The nanobody covers a largely helical surface on an Hpt domain-containing protein from Citrobacter, where charged and polar side chains mix with methionines and other greasy groups. All structures and outcomes here are computed, so stronger or weaker binding is a prediction, never a measurement.

Target: MPASANNLQHTLPVLDEIDAARAAYEYEKIKRLAHQLKSSCASMGMRSASRMCAALEQQPLADFSLREEVQLSLTEVEMWLAKENLSRLAEAEHQK

Starting nanobody: QVQLQESGGGLVQAGGSLRLSCAASGNISSIYEMGWYRQAPGKEREFVASIIRGRLTLYADSVKGRFTISRDNAKNTVYLQMNSLKPEDTAVYYCAVDLGFLSGFGGEPDYWGQGTQVTVSS

A model of the two together, with the target as the first chain:
Amino acid sequence: MPASANNLQHTLPVLDEIDAARAAYEYEKIKRLAHQLKSSCASMGMRSASRMCAALEQQPLADFSLREEVQLSLTEVEMWLAKENLSRLAEAEHQK
Amino acid sequence: QVQLQESGGGLVQAGGSLRLSCAASGNISSIYEMGWYRQAPGKEREFVASIIRGRLTLYADSVKGRFTISRDNAKNTVYLQMNSLKPEDTAVYYCAVDLGFLSGFGGEPDYWGQGTQVTVSS
């Protein structure tokens, strides 16, 4: 469910490819890349980003920033992971 | 936290049209995605259509070209215009809201309406 560093490393380059494909109006390439990113986001538990990718797949030239949405979702994942780490540290200090 | 009120269901003949409405109230500033699901008797609930961030639309394949989702930003209300209705569209239609990642980590919408019945007779 939560993202891993490996998944994040593979997700970010796809955003660059999508931006380039959109600037070049490569409709089929945008659809393929959005489909790929949709799956990656879903596997990381990033529902909002995954659903945005699905919408972009249906509307490749929609006037919307996928990069901002994915970056927001990654920030949310990082905040969630930080909360989990604090919880684990609190439990570890409670040794009884 | 978010209340959803659906309206517009009813009985209609095949080939006809209906328009569903869903108004959101409460703590609505964080709504990320708003849309519709449906459930026919004996089947699992399935996605129909949604609007993401009030702008980007998403449709199930089975309704593309027949259904149109739209939003009135001033009222936080979404509409589902259903044209060329078929008996297979008969179901209870549910409005649903997703607040985004931080409100709840999961694969399902965060809030659901009570549902409105749509019946399409042949």

Numbering runs sequentially along each chain, and swaps are always in the nanobody. At the start, CDR1 uses Y32 against target S48 and E69, and E33 in a salt bridge with target R51. CDR2 lies over target M52 through Q59, while its R53 pairs with target E69. CDR3 ties D98 to target R47 and rests on target G45, M46, E76 and V77. Each variant is compared with the parent, the best design so far.

The first variant, L102→G with G106→V in CDR3, leaves predicted binding about the same. L102 gives up its packing on target E76, and V106 finds no steady partner where glycine grazed target R47. The leucine's contact looks dispensable, and the starting design stays the parent.

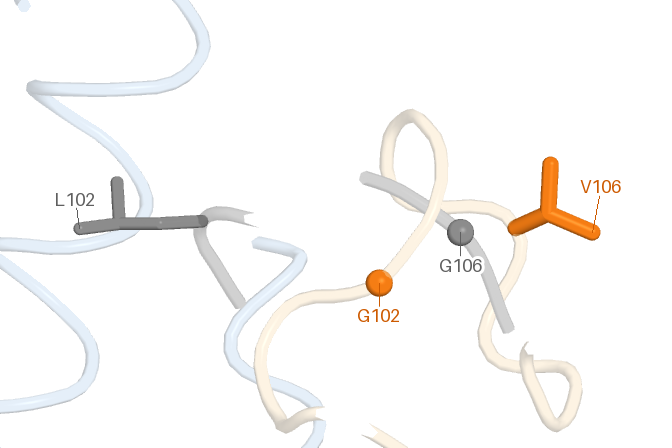
L102→G and G106→V, old binder overlaid on the new pose, with old side chains gray and new ones orange; target residues, blue in these views, are too distant to appear. In every panel, a dashed line is a polar contact in that particular model; the text goes by what most predictions agree on, which may be fewer bonds.

Y32→E in CDR1 with L58→V in CDR2 is predicted to weaken binding. The variant cannot be placed reliably, so only the parent's contacts offer clues. An acid replaces a ring that hydrogen-bonded to target E69, inviting repulsion, and valine shortens a side chain that rested on target A54 and Q58.

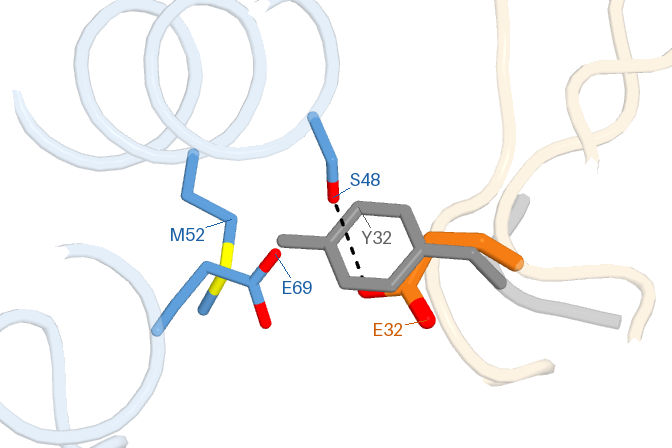
Y32→E with target S48, M52 and E69.

Pairing R55→N in CDR2 with F105→E in CDR3 makes no appreciable difference to predicted binding. The arginine's hydrogen bond to the target D63 backbone goes, as does the ring's packing on target M1 and G45. Neither replacement finds a steady partner, so these contacts seem to contribute little.

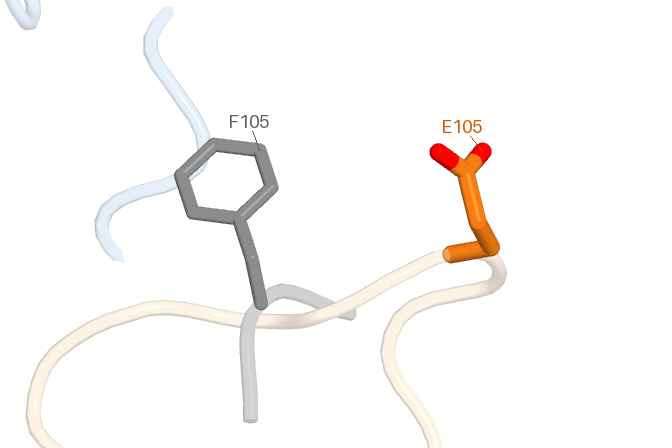
F105→E, old binder overlaid on the new pose, with no target residue near enough to draw.

With L56→K in CDR2 and G100→E in CDR3, binding is predicted to weaken. There is no trustworthy pose to inspect. Lysine puts a charge where leucine lay on target M52, and glutamate adds bulk and charge where glycine skimmed target S48. Either could be responsible.

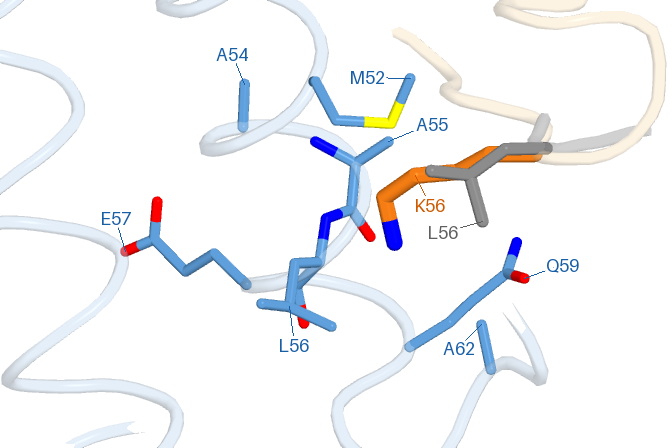
L56→K, overlaid on the earlier design's pose, with target residues including M52, A55 and Q59.

Y32→F together with R55→Y is predicted to strengthen binding greatly. Without its hydroxyl, the ring at 32 leaves target E69 and packs on S48, R51 and M52. Y55 only brushes target F64, replacing the bond to the D63 backbone, and the nanobody's F105 picks up target P2 and W80. A nonpolar ring settling against methionine and the arginine stem is a plausible cause, though the swaps are not separated. This becomes the parent.

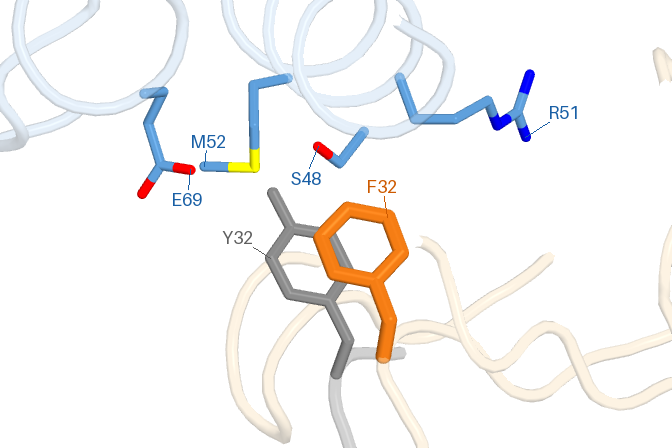
Y32→F with target S48, R51, M52 and E69.

R53→Y in CDR2 and E108→N in CDR3 are together predicted to weaken binding. Tyrosine packs on target M52 and E69 and hydrogen-bonds to the latter, but the salt bridge is gone, and the nanobody's F105 loses target P2 and W80. Position 108 still just grazes target R47, now without an opposing charge. Lost charge pairing may outweigh the new packing.

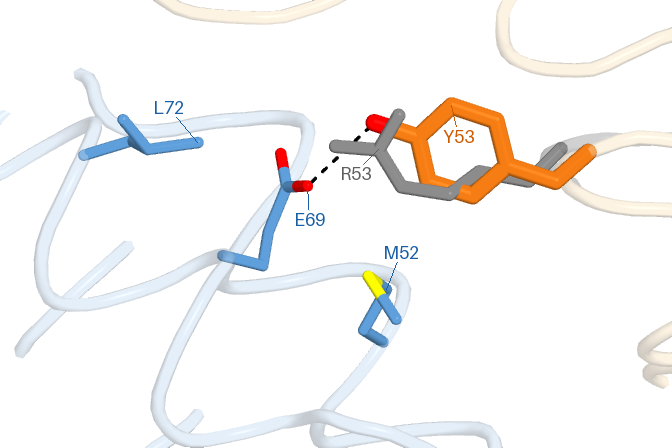
R53→Y with target M52, E69 and L72.

Combining Y59→Q in CDR2 with G107→E in CDR3 is predicted to weaken binding. Both positions keep their backbone hydrogen bonds, 59 to target Q58 and 107 to target R47, so the contacts do not explain the loss.

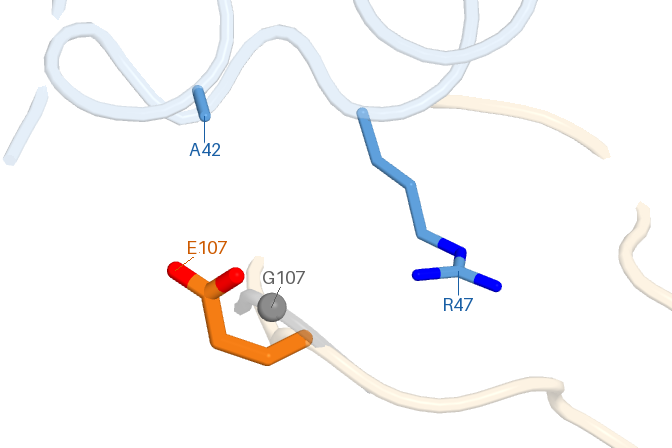
G107→E with target A42 and R47.

The CDR3 pair L102→G and S103→G is predicted to strengthen binding. The old side chains only skimmed target K83 and R47, respectively, and the glycines lie lightly against target W80, with G102 also near E76. No firm contact appears, but a trimmer, more flexible loop may fit more easily. Both swaps are carried forward.

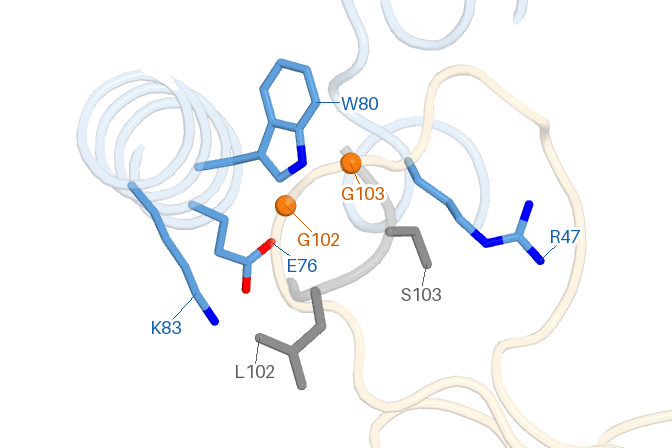
L102→G and S103→G with target R47, E76, W80 and K83.

For F32→L with R53→S, the prediction is much weaker binding. Leucine keeps target S48 but loses R51 and M52, while serine cannot bridge to target E69. The nanobody's L56 also comes off target M52 and A55. Shrinking both side chains appears to loosen the centre of the interface.

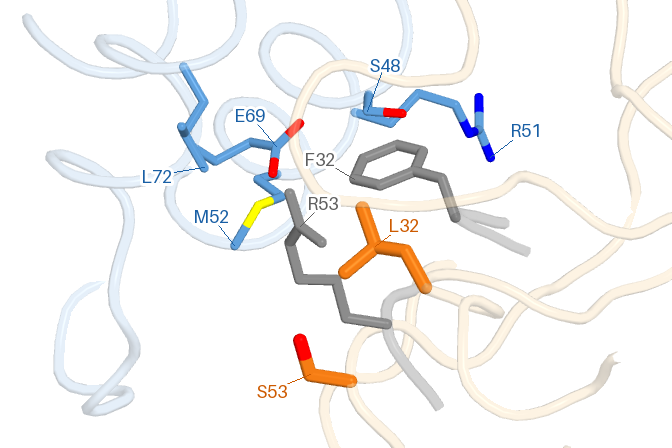
F32→L and R53→S with target S48, R51, M52, E69 and L72.

I52→L in CDR2 with G102→L leaves predicted binding essentially unchanged. L52 adds target M52 to its contact with R51, and L102 packs on target G45 and W80, yet the extra packing brings no net gain. Since leucine can return here without apparent cost, G103 may have mattered more in the glycine pair. The parent stands.

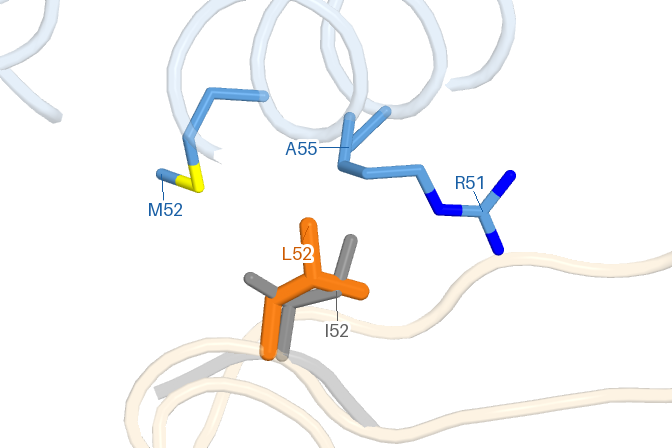
I52→L with target R51, M52 and A55.

Next, L99→V and G100→S in CDR3 are predicted to strengthen binding. L99 had no steady contact, G100 only grazed target E76, and both replacements just brush that glutamate. The larger change is next door, where F101 gains packing on target T75 and M79 and a backbone hydrogen bond to E76. The swaps probably help by positioning that ring, and this variant takes over as parent.

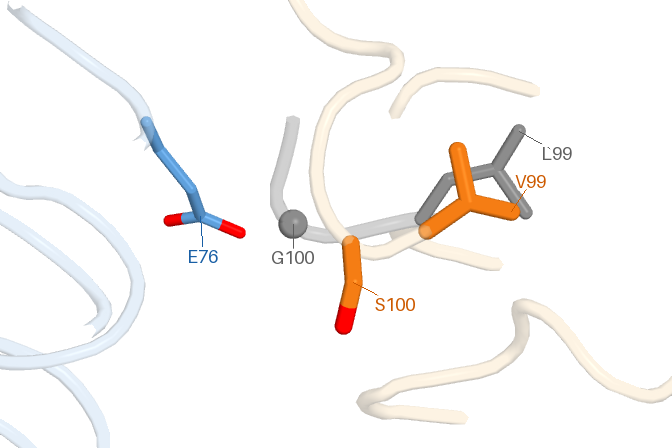
L99→V and G100→S with target E76.

Y55→M with F101→N is predicted to weaken binding sharply. Position 55 remains in loose touch with target D63 and F64, but asparagine forfeits the ring's packing on target T75, E76 and M79, along with the backbone bond. The nanobody's F32 also loses target R51. Removing the ring at 101 is the likelier cause.

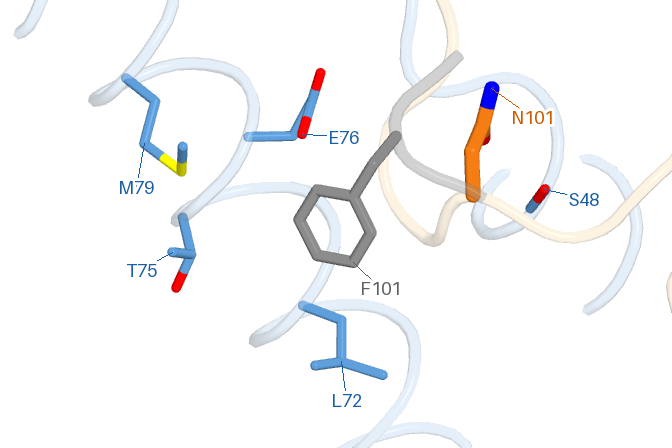
F101→N with target L72, T75, E76 and M79.

E33→L in CDR1 with G104→Y in CDR3 is predicted to weaken binding by a wide margin. Leucine still packs on target R51 but cannot pair with its charge, although the nanobody's D98 now does. Tyrosine reaches target G45, M46, E76 and V77 where glycine only skimmed W80, and the backbone bond from G107 to target R47 disappears. The lost salt bridge or a displaced loop could account for it.

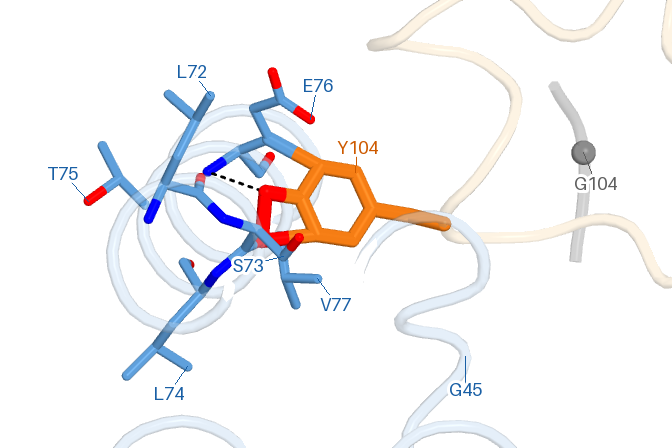
G104→Y, old binder overlaid on the new pose, with target residues including G45, E76 and V77.

L58→E with S100→R is predicted to weaken binding. Both form salt bridges, E58 with target R51 and R100 with target E69, but the nanobody's E33 and R53 already serve those partners. Meanwhile position 58 loses target A54, and R53 no longer packs on target E69. The new charges may simply compete with established ones.

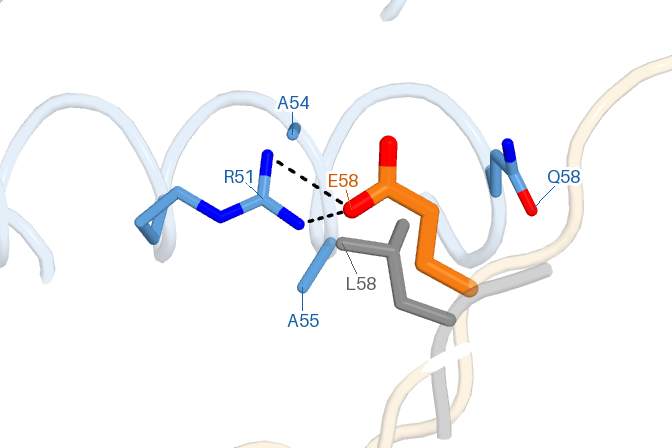
L58→E with target R51, A54, A55 and Q58.

Predicted binding holds roughly level with S100→N and F105→K. Asparagine turns a light touch on target E76 into a hydrogen bond, and neighbouring F101 gains target L72. Lysine keeps target W80 but drops P2, M44 and G45. Gains may offset losses, though position 105 has tolerated a charge before. The parent is retained.

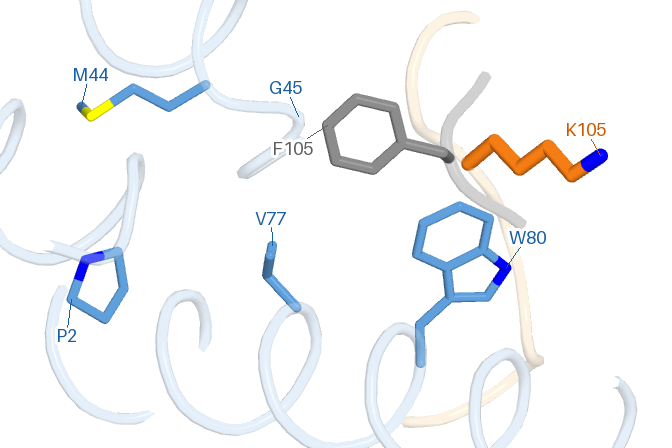
F105→K with target P2, M44, G45 and W80.

At the end of CDR3, E108→Y and P109→Q are predicted to weaken binding substantially. Both original residues only brushed target R47. Tyrosine now packs on it and bonds to the target S48 backbone, while glutamine finds no steady partner. Elsewhere, E33 loses packing on target R51 and F101 on target T75. Removing an acid near the arginine, or proline's restraint on the loop, may be the cost.

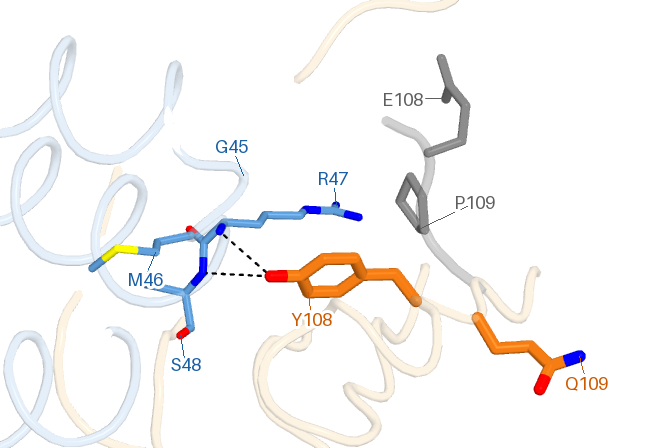
E108→Y and P109→Q, old binder overlaid on the new pose, with target G45, M46, R47 and S48.

Y55→F with G107→F has a neutral effect on predicted binding. Position 55 loses its faint contacts with target D63 and F64. F107 keeps the backbone bond to target R47 and adds packing on G45, while F32 slips off target R51. There seems to be room at 107, but no net reward for filling it.

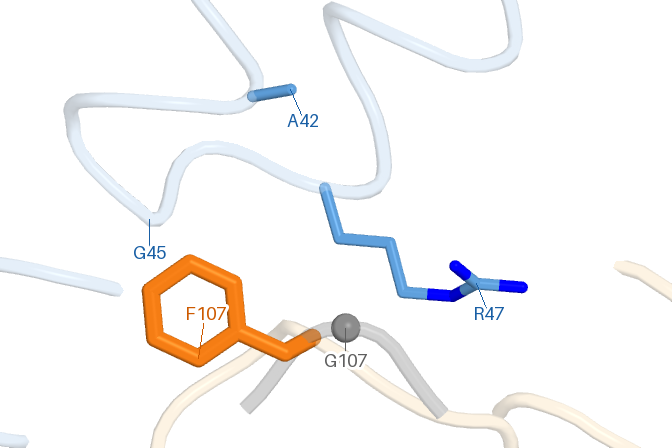
G107→F with target A42, G45 and R47.

F32→Y with L56→I is predicted to weaken binding. With its hydroxyl restored, the ring bonds to target E69 and packs on S48 and L72, abandoning R51 and M52. Isoleucine keeps target M52 and F64 but loses A55. This fits the idea that the hydroxyl draws the ring from a better seat, though isoleucine may share the blame.

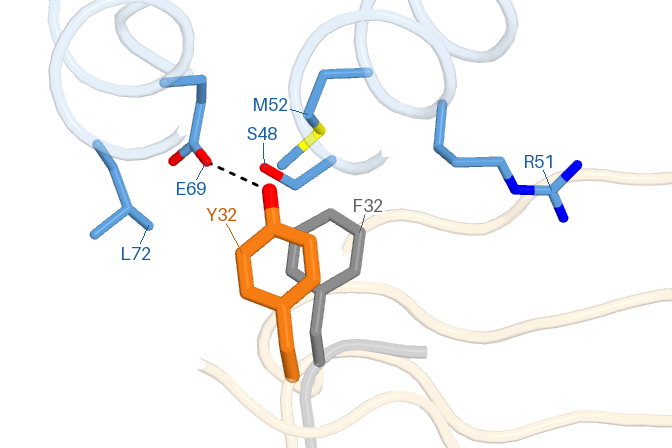
F32→Y with target S48, R51, M52, E69 and L72.

F32→I with T57→P in CDR2 is predicted to weaken binding severely. Isoleucine merely grazes target S48 and E76 in place of the ring's broad packing. Proline, which has no amide hydrogen, loses the backbone bond to target Q59. The nanobody's L58 also leaves target Q58, and F101 loses target T75 and its bond to E76, suggesting a widespread disturbance.

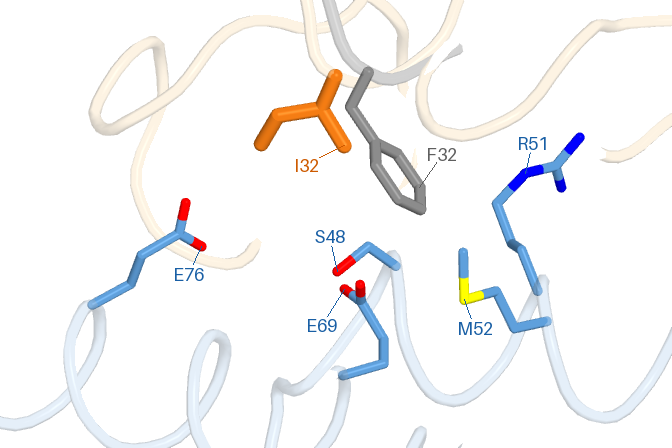
F32→I with target S48, R51, M52, E69 and E76.

The best design overall carries Y32→F, R55→Y, L99→V, G100→S, L102→G and S103→G. It has a confidently modelled interface and is predicted to bind far more strongly than the starting nanobody.

Final nanobody: QVQLQESGGGLVQAGGSLRLSCAASGNISSIFEMGWYRQAPGKEREFVASIIRGYLTLYADSVKGRFTISRDNAKNTVYLQMNSLKPEDTAVYYCAVDVSFGGGFGGEPDYWGQGTQVTVSS

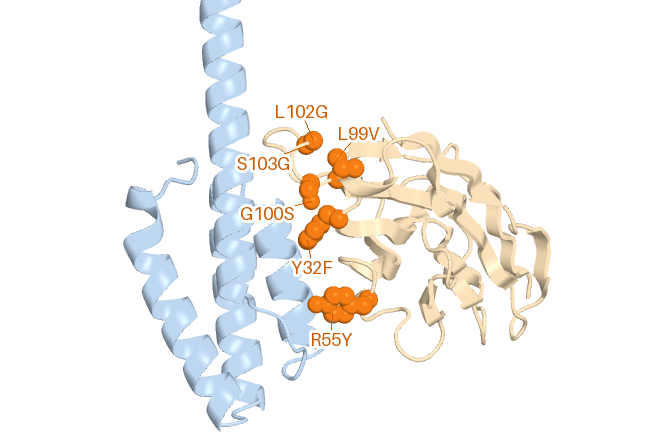
The final complex, target pale blue and nanobody pale orange, with side chains that differ from the start as orange spheres.

Because swaps came in pairs, preferences at single positions remain inferences. The predictions favor phenylalanine at nanobody position 32 against target S48, R51 and M52, and at 101 against target T75, E76 and M79. Around these rings they favor keeping the salt bridges from E33 to target R51, R53 to target E69 and D98 to target R47. In CDR2, leucines at 56 and 58 suit the nonpolar patch around target M52, A54 and A55, with the backbones of 57 and 59 bonding to target Q59 and Q58.

In CDR3 the predictions favor modest side chains at 99 and 100, glycine at 103 and 104, and the existing E108 and P109, while positions 102 and 105, like 55 in CDR2, appear forgiving. They argue against losing either central ring, adding a hydroxyl at 32, putting charges at 56, 58 or 100, placing proline at 57, or trading an established salt bridge for extra packing.